The target, a putative reductase from Pseudomonadota: MNIILYGINNCDSVKKARQWLAAQAIEHQFIDFKKQAPDENLIRQWLEQIELAQVLNKRSSTWRGLSIEEQAQAETTSGAIALMMQYPNLIKRPLLQHAGGIALGFDAALYTQLFCE

The starting design, a 76-residue minibinder: SRRRRRRREREEEEELELLLAEFRKFRERVWEIVWEFFRRYPGEGKAQVIMEFDWLFDEIEEELRDELEEVRRRNQ

A model of the two together, with the target as the first chain:
């Protein structure tokens, strides 16, 4: 399985993840949500391996900008998926997809465990 | 002189660190105004506008961080 890193280009944590992977000579595909929002099938594939509460970033400014009705929409899986497709900043980033599963956020110790141990 | 050069190099680095910190405070102040504006004048697409501001501010902040990293590398 290819290593795929999803996120927003120029985000600090995404840049750190890409720099760490490059320093270890680990090839990866980077997919920038600003250029290519995720579709429903992709998000549902992630949700087979991680919980919605882990991926949906309710601490973001974008979440705070949602109306009460939009926030309520996220109470269902289908509604949360639709929101993440419309507003990719709601997706916790970076999202690393690799042979062992999915990792959310950048943590050098975690990445070392995944790739170097 | 070597001592004067090192002092200027550290001053340059410290100035960029301050500018980055000031920019982060500026982002917070802009958010306060934007929240107050949207609170007073509610409308559609608040999350869209907010997301686009985040993307723009992230780009600017990255440029400042890149410059700081370049100055630090140059001063080694």
């Amino acid at each position: 399985m290819n290593i795929i890193l999803y996120g927003i280009n120029n985000c600090d944590s995404v840049k750190k993840a890409r720099q760490w992977l490059a320093a270890q000579a680990i090839e990866h595909q980077f997919i920038d949500f600003k250029k290519q929002a995720p579709d429903e099938n992709l998000i549902r594939q992630w949700l087979e391996q991680i919980e919605l509460a882990q991926v949906l970033n309710k601490r973001s400014s974008t979440w705070r900008g949602l109306s009460i009705e939009e926030q309520a929409q996220a109470e269902t899986t289908s509604g949360a998926i639709a929101l993440m497709m419309q507003y990719p900043n709601l997706i916790k980033r970076p999202l690393l997809q690799h042979a062992g599963g999915i990792a959310l956020g950048f943590d050098a110790a975690l990445y070392t465990q995944l790739f170097c141990e | 002189s070597r001592r004067r050069r090192r002092r200027r190099e550290r001053e340059e680095e410290e100035e960029l660190e301050l500018l980055l910190a000031e920019f982060r405070k500026f982002r917070e102040r802009v958010w306060e105004i934007v929240w107050e504006f949207f609170r007073r004048y509610p409308g559609e697409g608040k999350a869209q506008v907010i997301m686009e501001f985040d993307w723009l501010f992230d780009e600017i902040e990255e440029e400042l961080r890149d410059e700081l990293e370049e100055v630090r590398r140059r001063n080694q």

The site spanned several helices and loops of the target. At one end, Trp31 and Trp35 on the binder's first helix rested against target Ser61 and Arg64. The second helix laid Ala47, Gln48, Ile50 and Met51 across the target surface around Ser61, Gly65, Leu66 and Tyr87, and set Trp55 against target Ile8, Lys34 and Asn89. Farther along, charged binder residues paired with target Asp12 and Lys15.

All structures and binding outcomes described here were computed, not measured. Each design was made from the best one so far, called the baseline, and compared with it. Substituted residues always belong to the binder.

## Design 1: positions 47 and 69

The first design changed Ala47 to Arg and Glu69 to Lys. Ala47 had nestled among target Thr62, Gly65, Leu66 and Tyr87, whereas Glu69 had no lasting partner. Following these substitutions, predicted binding was reduced, and the starting design remained the baseline. The variant could not be placed reliably on the target. Arginine may have been too large for the space around position 47, although its effect was not isolated.

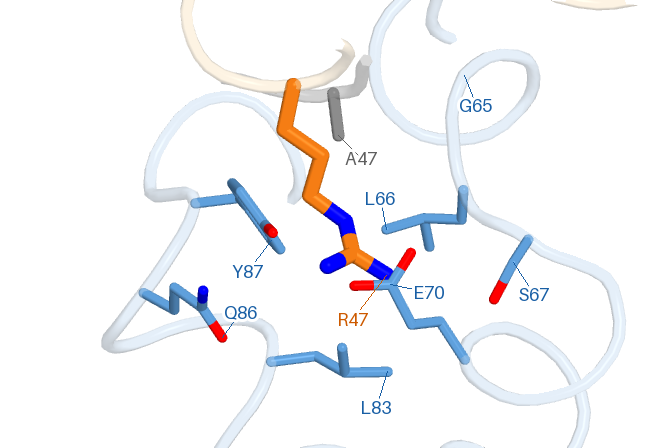
Ala47 to Arg, overlaid on the baseline pose, with the old side chain gray, the new one orange and target residues, including Gly65, Leu66 and Tyr87, blue. Throughout, dashed lines are the polar contacts of just the one model drawn; some don't hold up in repeat predictions, and the text doesn't count them.

## Design 2: positions 54 and 58

Asp54 to Gln was paired with Asp58 to Ser. Asp54 had grazed target Ser61, Thr62 and Asn89, and Asp58 had grazed Asn10. Scored against the baseline, the variant was predicted to bind worse. No dependable arrangement of the complex emerged, but the loss suggested that one or both acids mattered more than their light contacts implied.

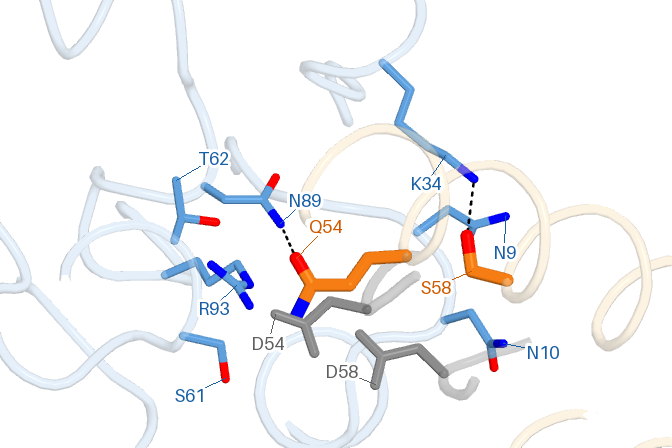
Asp54 to Gln and Asp58 to Ser, with target Asn10, Ser61, Thr62, Asn89 and Arg93.

## Design 3: positions 50 and 58

This design changed Ile50 to Leu, where the binder lay against target Ser61, and Asp58 to Tyr, beside target Asn10. The binder's predicted hold on the target was weaker. Its position became uncertain, so the altered branching at 50 and the bulky, uncharged ring at 58 were both possible causes.

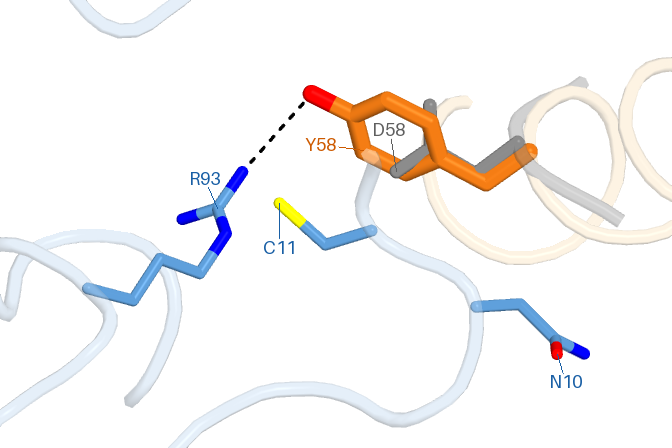
Asp58 to Tyr, with target Asn10, Cys11 and Arg93.

## Design 4: positions 46 and 48

Lys46 to Arg accompanied Gln48 to Asn. Lys46 had brushed target Gly65, and Gln48 had leaned on Tyr87. Following the substitutions, the complex was predicted to be less stable. Its geometry was unresolved, although the shorter asparagine might have fallen short of the target's tyrosine.

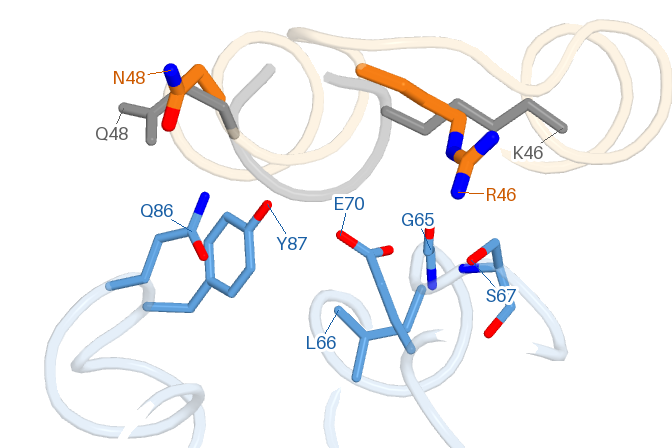
Lys46 to Arg and Gln48 to Asn, overlaid on the baseline pose near target Gly65, Glu70 and Tyr87.

## Design 5: position 62

The single substitution Glu62 to Ala replaced a residue that had lain against target Lys15 and formed a salt bridge with it. The computed verdict was beneficial, and the variant became the baseline. Ala62 settled against target Asn10, while binder Trp35 gained contact with Ser61. Exposed salt bridges often contribute little because water competes for both charges, and the smaller side chain may have let the binder seat itself better.

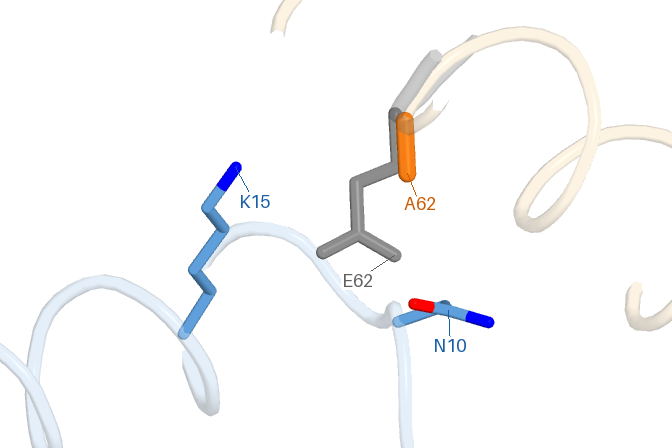
Glu62 to Ala, with target Asn10 and Lys15.

## Design 6: position 35

Trp35 to Val altered the first helix, where the tryptophan had covered target Ser61, Arg64 and Gly65. Following this substitution, predicted binding was greatly reduced. The binder no longer had a well-defined position, probably because valine could not replace the broad surface of the indole ring.

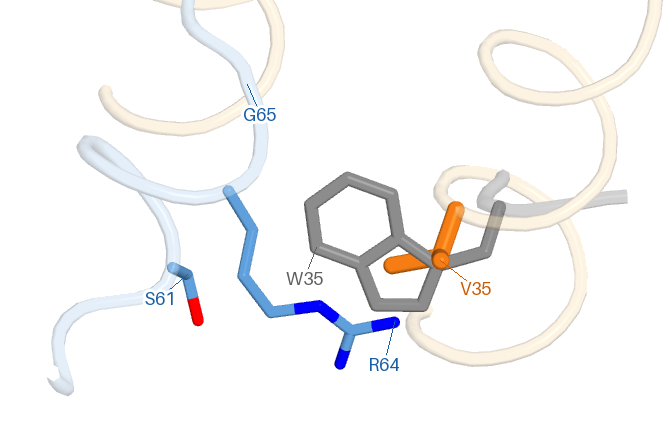
Trp35 to Val, overlaid on the baseline pose near target Ser61, Arg64 and Gly65.

## Design 7: positions 35, 46 and 62

This design combined Trp35 to Ile, Lys46 to Arg and Ala62 to Gln. On the target, Trp35 had covered Ser61, Arg64 and Gly65, Lys46 had brushed Gly65, and Ala62 had met Asn10. Against the baseline, its modelled binding was judged worse.

Ile35 only skimmed target Arg64 and Gly65, and binder Ala47 lost its packing and backbone hydrogen bond with Gly65. Arg46 hydrogen-bonded to the target backbone at Gly65 and Leu66, Gln62 reached target Asp12 and Lys15, and binder Trp31, Asp54 and Asp58 also gained contacts. These gains apparently did not offset the losses, plausibly including that of the indole ring.

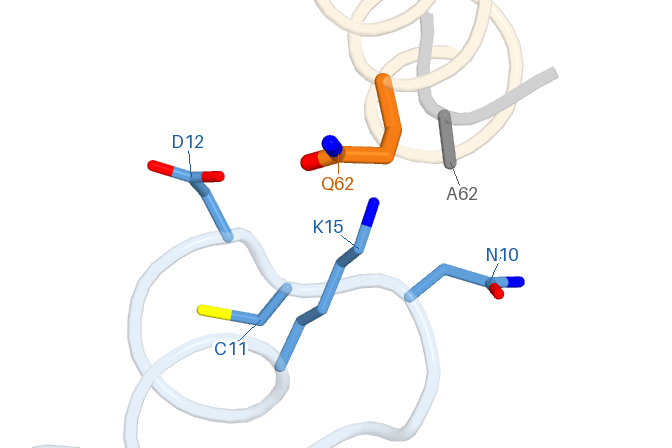
Ala62 to Gln, with target Asn10, Asp12 and Lys15.

## Design 8: positions 54, 58 and 69

The substitutions were Asp54 to Leu, Asp58 to Leu and Glu69 to Asp. Asp54 had lightly touched target Ser61, Thr62 and Asn89, Asp58 had rested on Asn10, and Glu69 had just reached Lys15. The binder's predicted hold was far weaker. No trustworthy placement was found. Leucine side chains cannot form hydrogen bonds and probably suited this polar surface poorly.

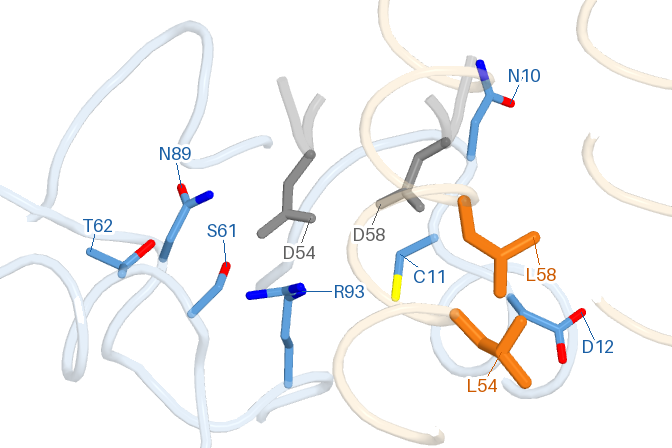
Asp54 to Leu and Asp58 to Leu, with target Asn10, Ser61, Thr62, Asn89 and Arg93.

## Design 9: positions 51 and 54

Met51 to Gln was made together with Asp54 to Glu. Met51 had lain across target Tyr87, Pro88 and Asn89, while Asp54 had grazed Ser61, Thr62 and Asn89. Following these substitutions, the modelled complex was less stable. Gln51 kept contact with target Tyr87 and hydrogen-bonded to the Asn89 backbone but left Pro88, and Glu54 only skimmed Ser61 and Asn89. In this setting, the new bond may not have repaid the lost packing.

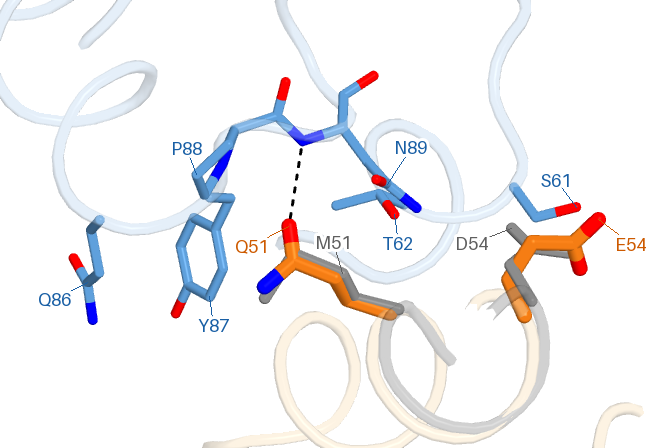
Met51 to Gln and Asp54 to Glu, with target Ser61, Tyr87, Pro88 and Asn89.

## Design 10: position 54

Asp54 to Glu was next made alone, lengthening the acid that had grazed target Ser61, Thr62 and Asn89. The substitution was scored as roughly inconsequential for predicted binding, and the baseline stood. Glu54 hydrogen-bonded to target Thr62 and Asn89, a gain perhaps offset by the cost of ordering a longer side chain. The comparison implicated Gln51 in the preceding design's decline.

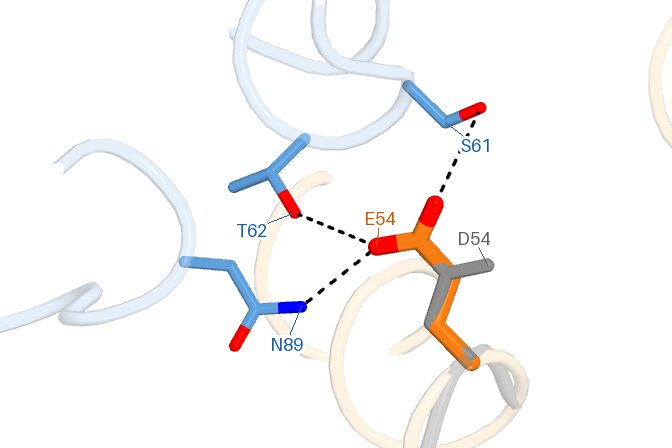
Asp54 to Glu, with target Ser61, Thr62 and Asn89.

## Design 11: positions 47, 54 and 59

Ala47 to Val and Glu59 to Ala joined Asp54 to Glu. Ala47 had sat among target Thr62, Gly65, Leu66 and Tyr87, with a backbone hydrogen bond to Gly65. Glu59 had brushed target Asn10, and Asp54 had its same light contacts. Following the substitutions, predicted binding was essentially unaltered, and none was kept.

Val47 touched only target Leu66 and Tyr87, and Ala59 met Asn10. Glu54 hydrogen-bonded to the target backbone at Ser61 and Thr62 and to the Thr62 and Asn89 side chains, while binder Asp58 paired with target Arg93. The contacts did not explain why this richer network brought no advantage.

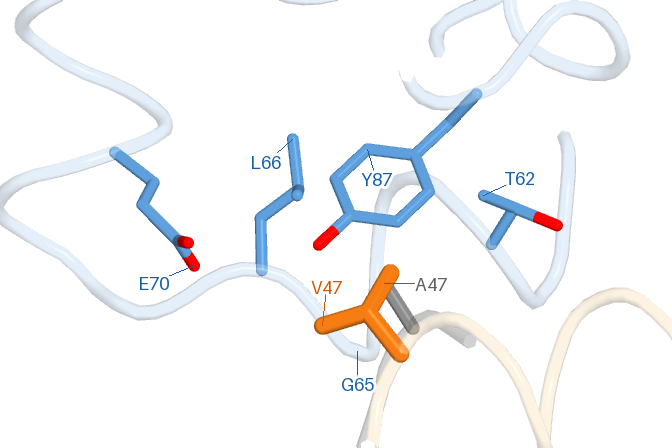
Ala47 to Val, with target Thr62, Gly65, Leu66 and Tyr87.

## Design 12: positions 47, 59 and 69

This design carried Ala47 to Arg, Glu59 to Tyr and Glu69 to Ile. Ala47 had fitted against target Thr62, Gly65, Leu66 and Tyr87, and the glutamates had grazed Asn10 and Lys15, respectively. Compared with the baseline, it was predicted to bind far worse. Its placement was unreliable. Crowding by Arg47 was again plausible, as was a penalty for removing two acids near a target lysine.

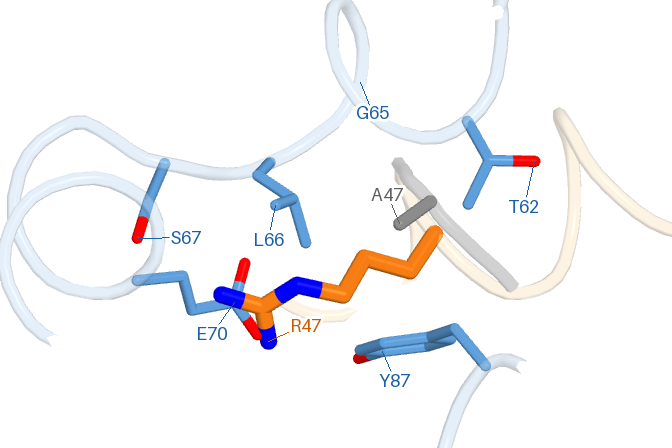
Ala47 to Arg, overlaid on the baseline pose near target Thr62, Gly65, Leu66 and Tyr87.

## Design 13: positions 32, 47 and 54

Glu32 to Asp was combined with Ala47 to Val and Asp54 to Glu. Glu32, on the first helix, had no persistent target contact. Ala47 had occupied its niche by target Gly65, and Asp54 had skimmed Ser61, Thr62 and Asn89. The binder's predicted hold was stronger, and all three substitutions entered the baseline.

Val47, Glu54 and Asp58 made the contacts seen in design 11, while binder Met51 gained target Thr62 and Glu59 rested on Asn10. Asp32 found no partner. The advantage over design 11 therefore lay in retaining Glu59, in an indirect effect of Asp32, or in both.

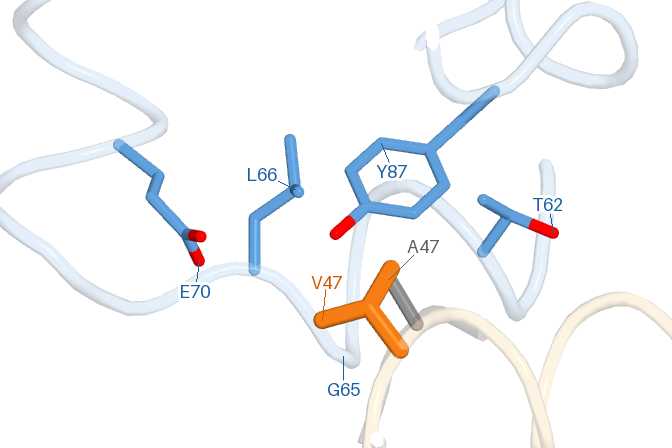
Ala47 to Val, with target Gly65, Leu66, Glu70 and Tyr87.

## Design 14: position 54

Glu54 to Gly replaced a side chain that had lain against target Ser60 and Ser61 and hydrogen-bonded to Ser61, Thr62 and Asn89. Following this substitution, the complex was predicted to be much less stable. It had no reliable geometry. Glycine could supply none of those side-chain bonds and may also have loosened the helix.

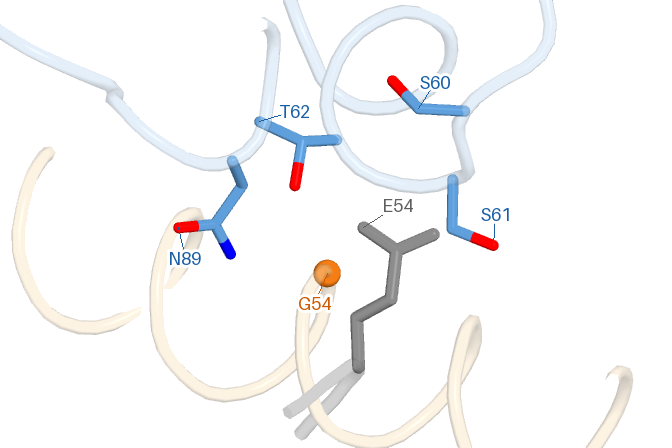
Glu54 to Gly, with target Ser60, Ser61, Thr62 and Asn89.

## Design 15: positions 46 and 66

Lys46 to Arg was paired with Asp66 to Ser. Lys46 had rested on target Gly65, and Asp66 had formed a salt bridge with target Lys15 while lying near the like-charged Asp12. The computed verdict was favorable, and both substitutions were carried forward. Arg46 formed a salt bridge with target Glu70, and Ser66 only brushed Lys15. The new ion pair, relief of repulsion from Asp12, or both could have accounted for the gain.

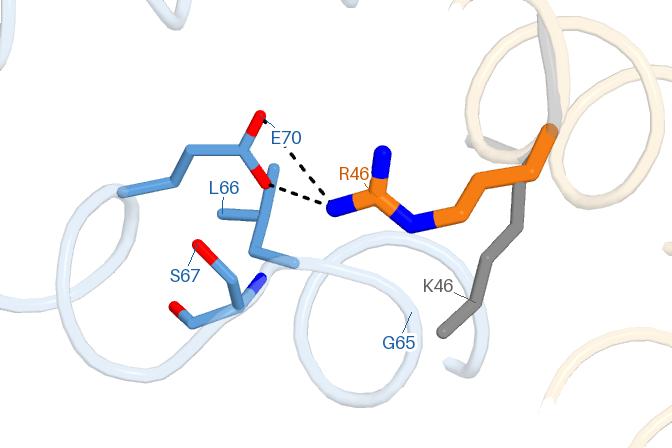
Lys46 to Arg, with target Gly65, Leu66, Ser67 and Glu70.

## Design 16: positions 35, 62 and 69

The substitutions were Trp35 to Asp, Ala62 to Trp and Glu69 to Asp. On the target, Trp35 had covered Ser61, Arg64 and Gly65, Ala62 had met Cys11 and Asp12, and Glu69 had grazed Lys16. Following these changes, predicted binding was sharply reduced.

Neither new aspartate kept a steady contact. Trp62 spread over target Asn10, Asp12 and Lys15, and binder Glu63 lost its salt bridge to Lys15. Binder Glu28 and Trp31 engaged target Arg64, but probably could not stand in for Trp35.

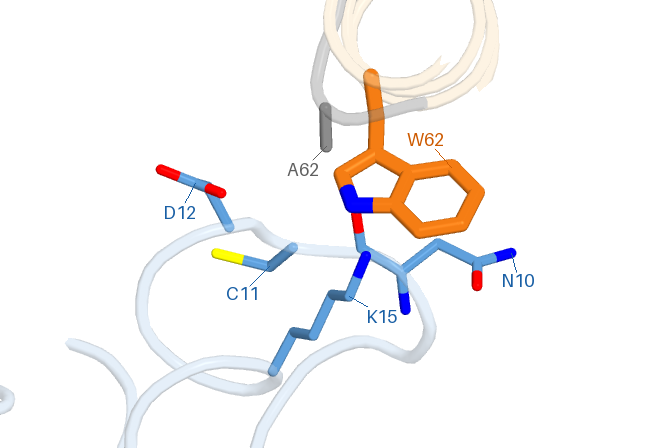
Ala62 to Trp, with target Asn10, Cys11, Asp12 and Lys15.

## Design 17: positions 46 and 63

Arg46 to Ala and Glu63 to Arg replaced the salt-bridge partners of target Glu70 and Lys15, respectively. Scored against the baseline, the variant's modelled binding was judged far worse. Neither new residue maintained contact with the target. The loss of both ion pairs was the likely cause, although their shares could not be separated.

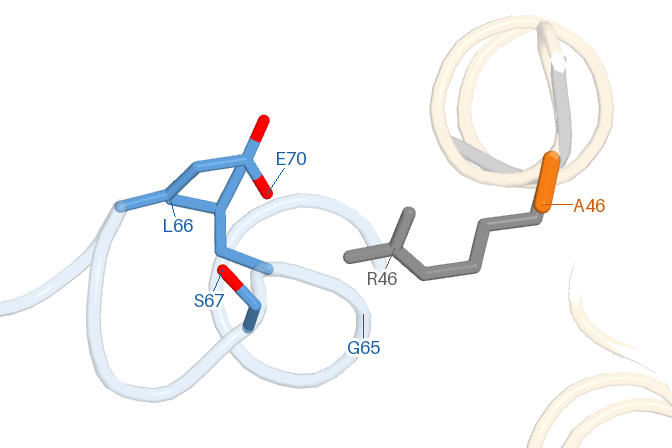
Arg46 to Ala, with target Gly65, Leu66, Ser67 and Glu70.

## Design 18: position 54

Glu54 to Asn altered the residue that had hydrogen-bonded to target Ser61, Thr62 and Asn89. In this variant, the binder's expected hold was far weaker. The binder could not be positioned with confidence. Asparagine is polar but shorter and uncharged, suggesting that polarity alone was insufficient here.

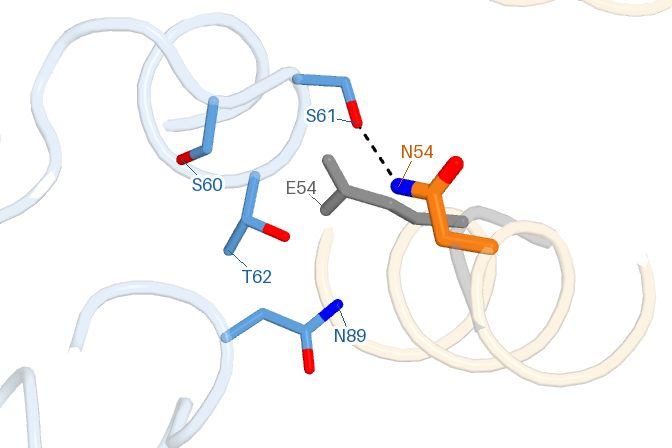
Glu54 to Asn, with target Ser60, Ser61, Thr62 and Asn89.

## Design 19: positions 24 and 51

Arg24 to Leu accompanied Met51 to Gln. Arg24, on the first helix, had no lasting target contact, while Met51 had lain against target Thr62, Tyr87, Pro88 and Asn89. Following these substitutions, the complex was predicted to be more stable, and both were kept.

Leu24 stayed out of the interface. Gln51 touched target Tyr87 and Asn89 and hydrogen-bonded to the Asn89 backbone, just as in design 9, which had fared worse. Its contacts thus did not explain the difference, which may have come from Leu24 or from the substitutions accumulated in between.

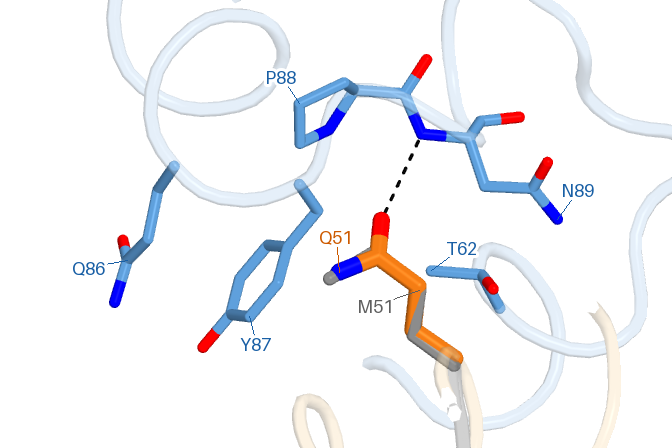
Met51 to Gln, with target Thr62, Tyr87, Pro88 and Asn89.

## What the predictions favored

Design 19 was the best overall, with predicted binding far better than the start: SRRRRRRREREEEEELELLLAEFLKFRERVWDIVWEFFRRYPGEGRVQVIQEFEWLFDEIEAELRSELEEVRRRNQ

It carried Arg24 to Leu, Glu32 to Asp, Lys46 to Arg, Ala47 to Val, Met51 to Gln, Asp54 to Glu, Glu62 to Ala and Asp66 to Ser, and its interface was modelled with confidence.

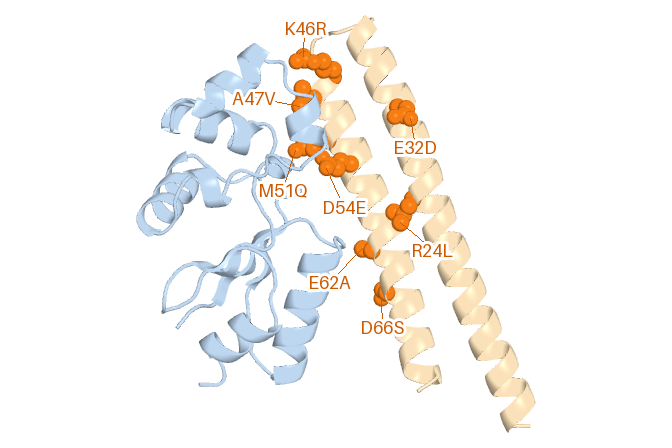
The whole final complex, with the target pale blue, the binder pale orange and side chains that differ from the start as orange spheres.

The predictions favored a large aromatic residue at binder position 35, over target Ser61, Arg64 and Gly65, and an acid at 54, facing Ser61, Thr62 and Asn89. Single substitutions supported both preferences. Glutamate at 54 made the fuller hydrogen-bond network, although alone it only matched aspartate. Binder Trp31, Ile50 and Trp55 supplied further packing but were never tested individually. Position 47 suited alanine or valine against target Leu66 and Tyr87, position 62 suited alanine, and position 51 took methionine or glutamine according to context.

Around this core, the favored design matched the target's charges, with binder Arg46 opposite Glu70 and binder Asp58, Glu63 and Glu69 opposite Arg93, Lys15 and Lys16. It also had a neutral residue at 66, where an acid had approached target Asp12. The predictions argued most directly against shrinking Trp35 or removing the acid at 54. With less certainty, because the substitutions came in groups, they also disfavored arginine at 47, bulk at 62, loss of the acid at 58, and breaking the ion pairs at 46 and 63.